Designing a minibinder against an oxidoreductase

An arginine on a loop of the target, an oxidoreductase, offers a binder both a positive charge to pair with and a long side chain to pack against. A second arginine sits next to it. The structures and binding effects described here are all computed, so experiments might tell a different story.

Target sequence: MNIVGKVVVITGASSGLGQATAHALAGAGAKVVVGARRLELLRTMCKDLGQPEEAAVQTDVTKPQDLEKLVKTAVDLYGRVDVLVNNAGYMTQGNLEEGRVSEWDTCIDINVKGVLYGVNAIVPYFKRQKSGQIINIGSVSGRVVYPGSVVYCASKFAVRAISEGLRQELKPYNVRVLNMSPGVIETEMEANVDVEPMPASAVANTIAYAIGQPENVDVNEIIMRPTLQES

Starting binder, 79 residues: GDKKLAEFKFADGNIIKVTLVSLEPIPKKRVRLRLLITDDDFGEVNREIVVRKSDAVDGKFKLKIPHVDDTLDVVVPYN

The arginines are target R37 and R38. In the starting complex, binder D39, D41, D69 and D70 form salt bridges with R37, and D70 also pairs with R38. Binder strand 4 runs past target Y90, Q93, R100 and E103. Each trial makes substitutions in the binder and is compared with the parent sequence, the best design so far.

1. What does F10E do in strand 1? Prediction: The variant scores far below the starting design. Binder F10 packs against target R38, whereas with glutamate the model finds no reliable complex. An acid beside an arginine looks attractive, but here it apparently cannot replace the aromatic ring.

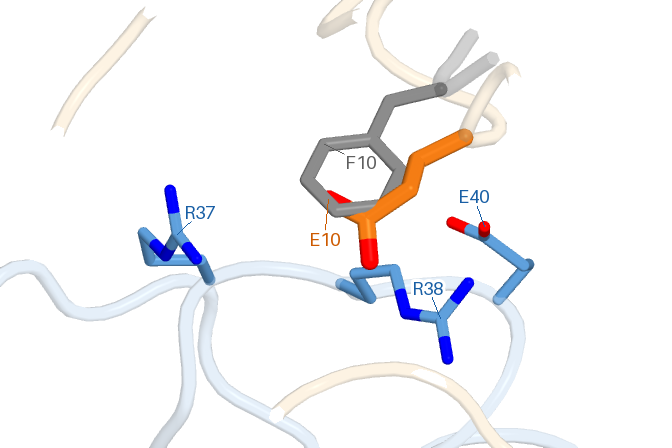
F10E laid onto the parent's pose near target R37, R38 and E40, with the old side chain gray, the new one orange and target residues blue. Dashes in these pictures mark polar contacts in a single prediction; a bond that most other predictions lack is treated as absent in the text.

2. How does P66Q fare in strand 5? Prediction: Computed binding goes up sharply, and P66Q joins the parent sequence. Proline rests against target E188. Glutamine, with its polar amide, hydrogen-bonds to target S15 and packs on T187, while binder T71 gives up its bond to S15. Farther away, binder D12 gains a salt bridge with target R38, binder N14 packs on that arginine, and binder F42 reaches target D60. The benefit may therefore come from a better fit across the site.

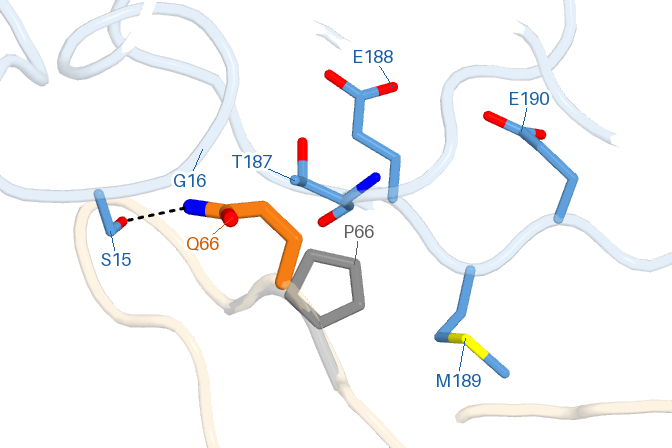
P66Q beside target S15, G16 and T187 through E190.

3. What follows from V51M/L63A in strands 4 and 5? Prediction: The pair scores about level with the parent sequence and is not kept. Binder V51 only grazes target V193, while methionine packs on target M189. Binder position 63 brushes M189 as either leucine or alanine. Both positions seem peripheral, although opposing effects could cancel.

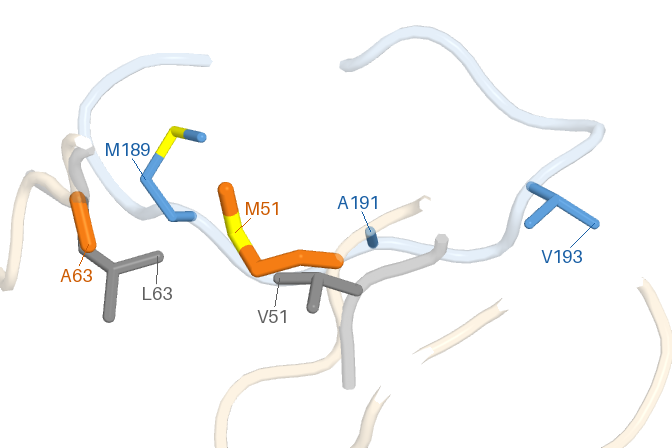
V51M/L63A with target M189, A191 and V193.

4. What is the effect of D70L in strand 6? Prediction: The variant is far less likely to bind, by the model. Binder D70 bridges target R37 and R38, and its backbone hydrogen-bonds to target S15. Leucine yields no dependable pose, probably because a hydrocarbon side chain cannot balance the arginines' charge.

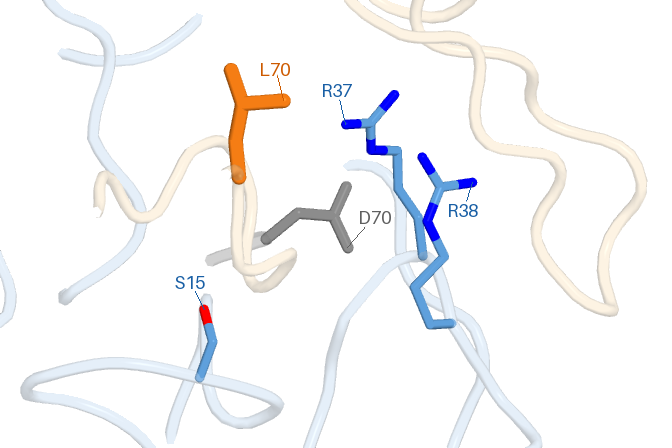
D70L laid onto the parent's pose by target S15, R37 and R38.

5. How does F42V/V51T affect strand 4? Prediction: This design is expected to bind more weakly. Binder F42 spans target R37, D60, T106 and I110, but the smaller valine reaches only T106. Position 51 skims target V193 before and after. Some contacts form elsewhere, while binder H67 leaves target Y90 and binder V68 leaves target I110. Lost ring packing is a plausible cause, though neither substitution is tested alone.

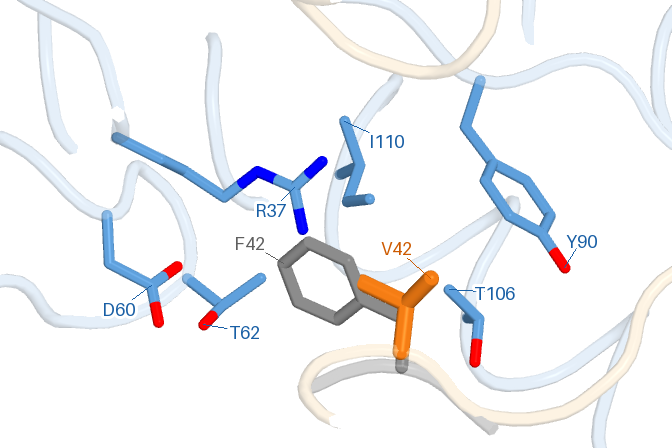
F42V among target R37, D60, T62, Y90, T106 and I110.

6. What happens with D12Y, in the loop after strand 1? Prediction: The computed effect is strongly negative. Tyrosine trades the salt bridge with target R38 for packing on target Q58. Binder N14 also loses R38, binder Q66 loses its bond to target S15, and binder D41 comes near the like charge of target D60. The aspartate may help hold the whole interface in register.

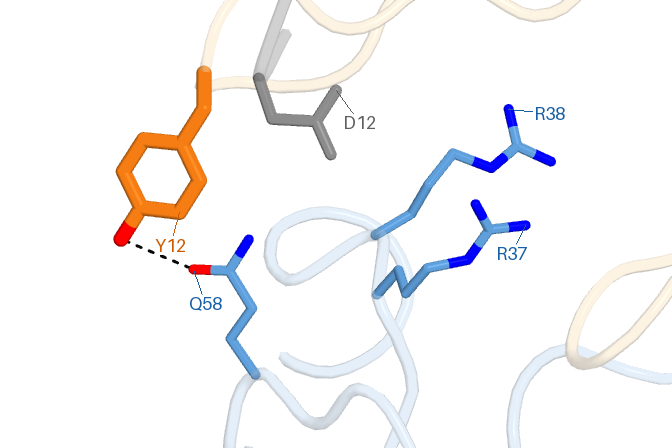
D12Y near target R37, R38 and Q58.

7. Where does I16L/I65W, in strands 2 and 5, leave the design? Prediction: It scores below the parent sequence. Binder I16 lightly touches target R37 and R38, and leucine only R38. Binder I65 has no lasting contact, and tryptophan merely brushes target T187 and M189. Binder V45 loses target T92, while binder R47 and Q66 gain hydrogen bonds. These mixed changes do not clearly explain the decline.

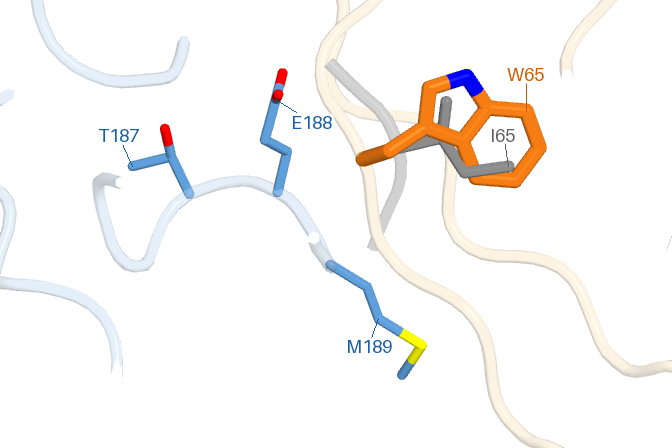
I65W alongside target T187, E188 and M189.

8. What does D70Y bring to strand 6? Prediction: Computed binding goes down steeply. The parent's aspartate pairs with target R37 and R38, but the tyrosine variant cannot be placed with confidence. A ring can stack on arginine, yet this result and D70L together suggest that the position needs a compact negative group.

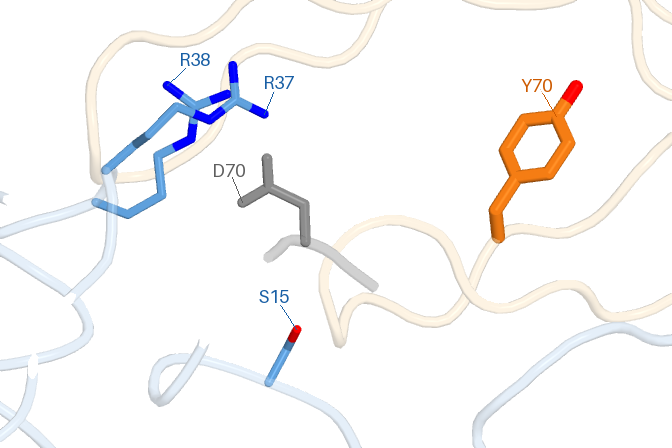
D70Y laid onto the parent's pose by target S15, R37 and R38.

9. How does the loop substitution D12N compare? Prediction: The variant is modelled to bind much more weakly. Asparagine loses the salt bridge with target R38 and only grazes target Q58. Binder N14 also leaves R38, and binder D70 loses its backbone bond to target S15. Asparagine is nearly the same size as aspartate, so charge is probably what matters.

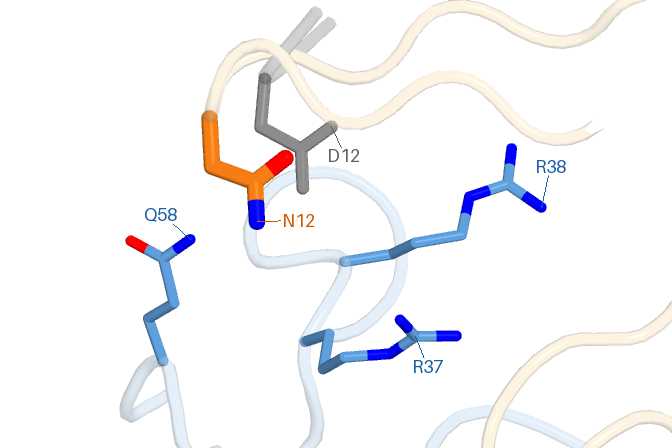
D12N near target R37, R38 and Q58.

10. What does V45E do in strand 4? Prediction: The modelled effect is negative. Binder V45 packs on target Y90, T92 and E103. Glutamate keeps only Y90, and binder R47 loses its packing on target M91. An acid may be poorly suited to a spot so near the negative charge of E103.

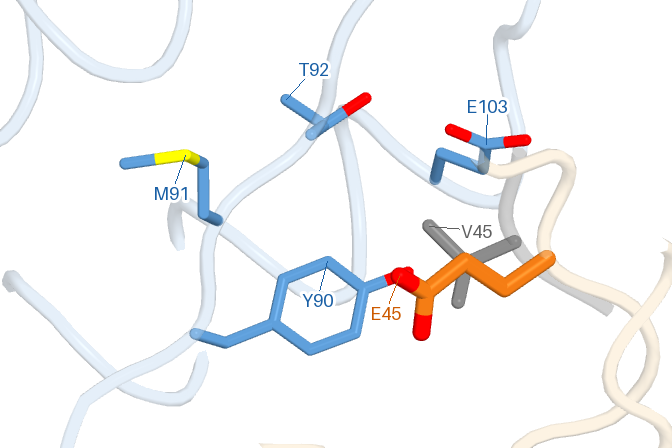
V45E with target Y90, M91, T92 and E103.

11. What comes of F10Q/D69T, in strand 1 and the loop before strand 6? Prediction: The pair scores far below the parent sequence, and no trustworthy pose emerges. In the parent, binder F10 packs on target R38. Binder D69 nestles against target G12 and A36, hydrogen-bonds through its backbone to target S14 and S15, and engages R37 by both a salt bridge and a bond to its backbone. Losing either the ring or the charge could be responsible.

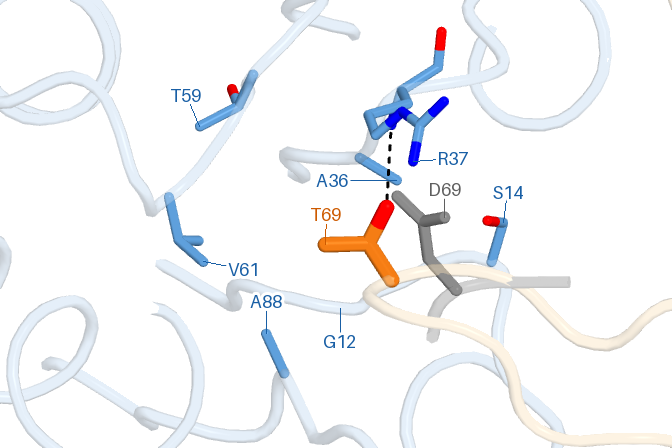
D69T among target G12, S14, A36, R37, T59, V61 and A88.

12. How does V68W/D70H fare around the same loop? Prediction: The design is much less likely to bind, by the model, which settles on no convincing complex. Binder V68 fits against target Y90 and I110, where tryptophan may be too bulky, and histidine removes the acid facing target R37 and R38. The earlier D70 variants suggest that this loss could suffice, so the effect of tryptophan remains unknown.

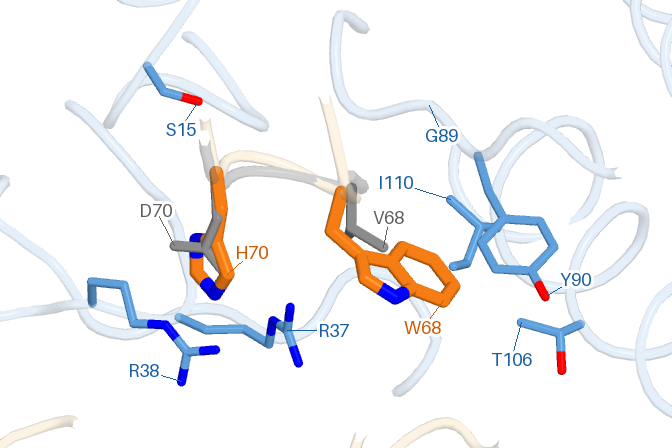
V68W/D70H laid onto the parent's pose among target S15, R37, R38, G89, Y90, T106 and I110.

13. What is the result of D12L in the loop after strand 1? Prediction: Computed binding goes down by a wide margin. Leucine cannot form the salt bridge with target R38 and makes only slight contact with target Q58. As with tyrosine, binder Q66 loses its bond to target S15 and binder D41 approaches target D60. Hydrophobic bulk seems a poor exchange for the charge.

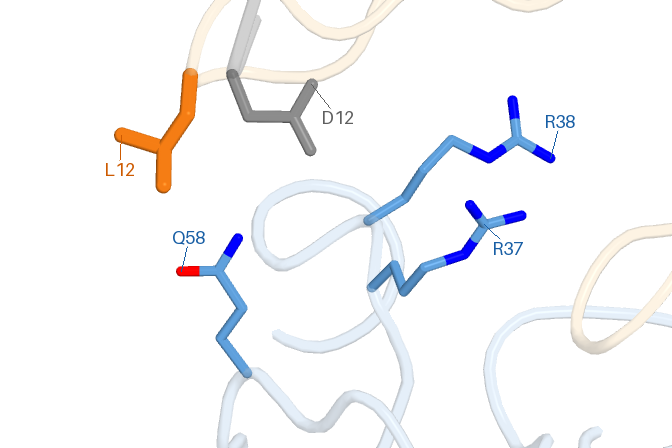
D12L near target R37, R38 and Q58.

14. What does V51M/D69W do to strand 4 and the loop before strand 6? Prediction: The variant scores far below the parent sequence, with no reliable binding pose. Binder V51 is marginal, just reaching target V193, while binder D69 fits closely against target G12, A36 and R37. V51M is tolerated alongside L63A in trial 3, which makes the large, uncharged tryptophan the likelier cause.

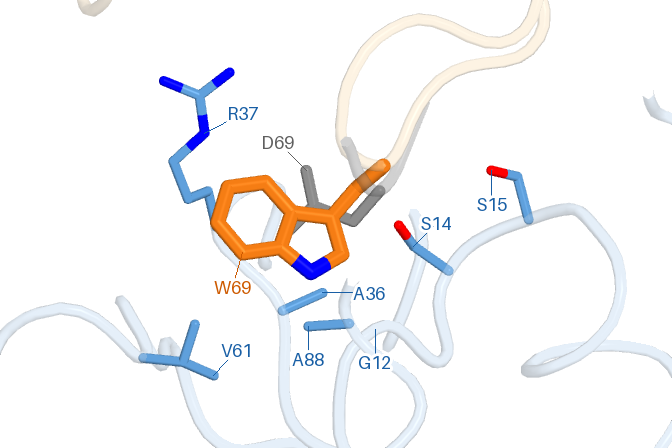
D69W among target G12, S14, S15, A36, R37, V61 and A88.

15. What happens with V45N/N46H in strand 4? Prediction: The design is expected to bind more tightly, and both substitutions join P66Q in the parent sequence. At position 45, asparagine gives up valine's packing on target T92 and E103, stays against Y90, and hydrogen-bonds to Y90 and the M91 backbone. At position 46, histidine keeps the contacts with target R100 and E103, adding a hydrogen bond to R100, packing on E103 and a backbone-to-backbone bond with Q93. Binder F42 loses target D60. The richer polar network probably accounts for the gain, which belongs to the pair.

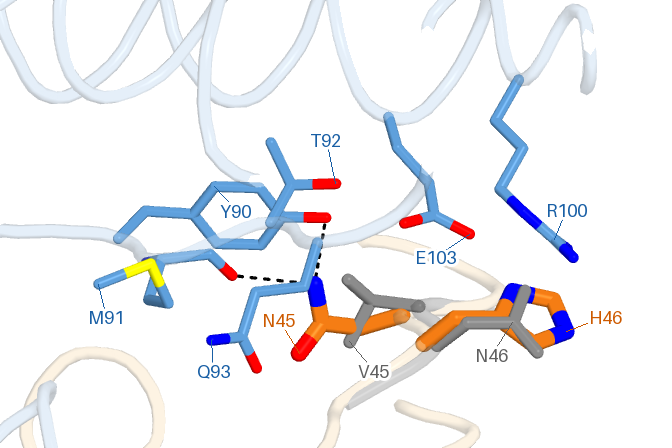
V45N/N46H beside target Y90 through Q93, R100 and E103.

16. How does F10L fare in strand 1? Prediction: The computed effect is strongly negative. Binder F10 packs on target R38, and leucine touches both R37 and R38. However, binder D12 and N14 lose R38, binder H46 loses its backbone bond with target Q93, and binder D41 nears target D60. The flat ring may hold R38 where the neighboring binder residues can reach it.

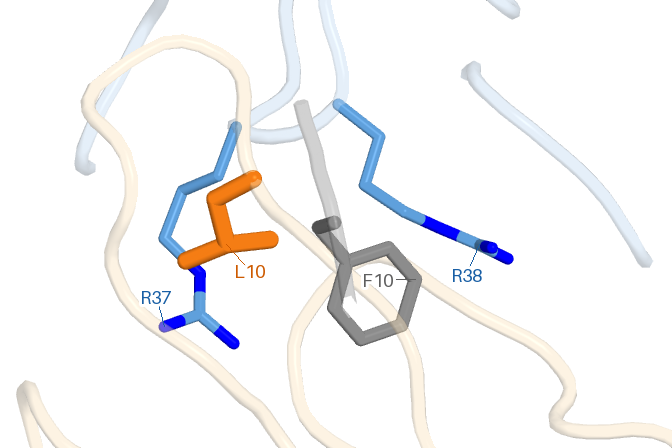
F10L against target R37 and R38.

17. What follows from the loop substitution D12S? Prediction: The variant is modelled to bind more weakly. The salt bridge with target R38 disappears, and serine finds no lasting partner. Binder N14 leaves R38 and binder H46 loses its bond with target Q93, although binder N45 and T71 gain hydrogen bonds. The drop is milder than for the other D12 variants, but the parent differs, so serine's small size may not be the reason.

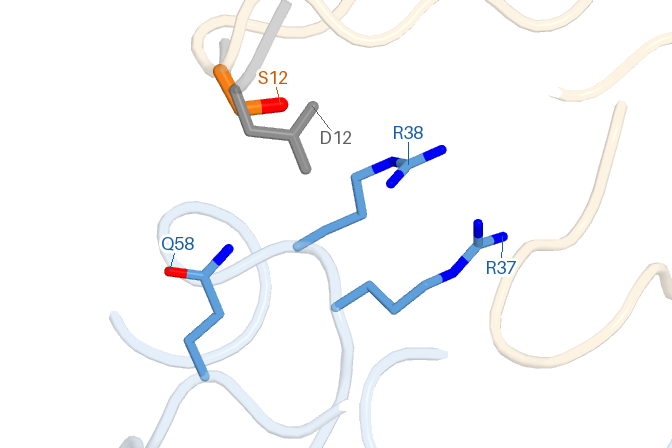
D12S near target R37, R38 and Q58.

18. What does F10E do in the current parent sequence? Prediction: Computed binding goes down sharply. Unlike in trial 1, a pose is obtained, with glutamate packing on target R37 and R38 but forming no salt bridge. Binder D12 and N14 lose R38, and the other shifts also match F10L. Such different side chains giving the same pattern points to the missing ring.

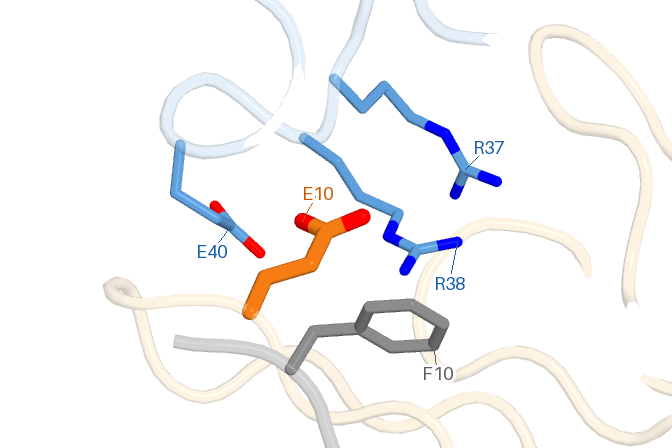
F10E near target R37, R38 and E40.

The best design overall comes from trial 15 and carries V45N/N46H/P66Q. It scores far above the starting design, and its interface is predicted with confidence.

Final binder: GDKKLAEFKFADGNIIKVTLVSLEPIPKKRVRLRLLITDDDFGENHREIVVRKSDAVDGKFKLKIQHVDDTLDVVVPYN

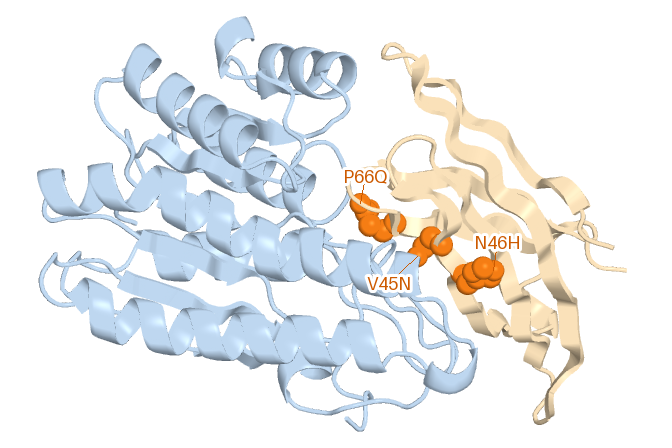
The whole final complex, with the target pale blue, the binder pale orange and the side chains that differ from the start as orange spheres.

The predictions favor a binder that surrounds target R37 and R38 with aspartates and aromatic rings. Binder D12 and D70 have the clearest support, since every replacement scores lower. D69 also appears important, though it is changed only in pairs, and D39 and D41 supply further, untested salt bridges. Phenylalanine is preferred at binder position 10, against R38, and probably at 42, against target R37, T106 and I110.

Away from the arginines, the model favors hydrogen-bonding side chains: binder Q66 at target S15, and binder N45 with H46 along target Y90, M91, Q93, R100 and E103. Binder V68 provides compact packing on target Y90 and I110, while positions 51 and 63 seem to matter little. The changes to avoid are neutralizing the aspartates at 12 and 70, removing the ring at 10, placing an acid at 45 and, more tentatively, crowding the loop at 68 and 69 with large side chains.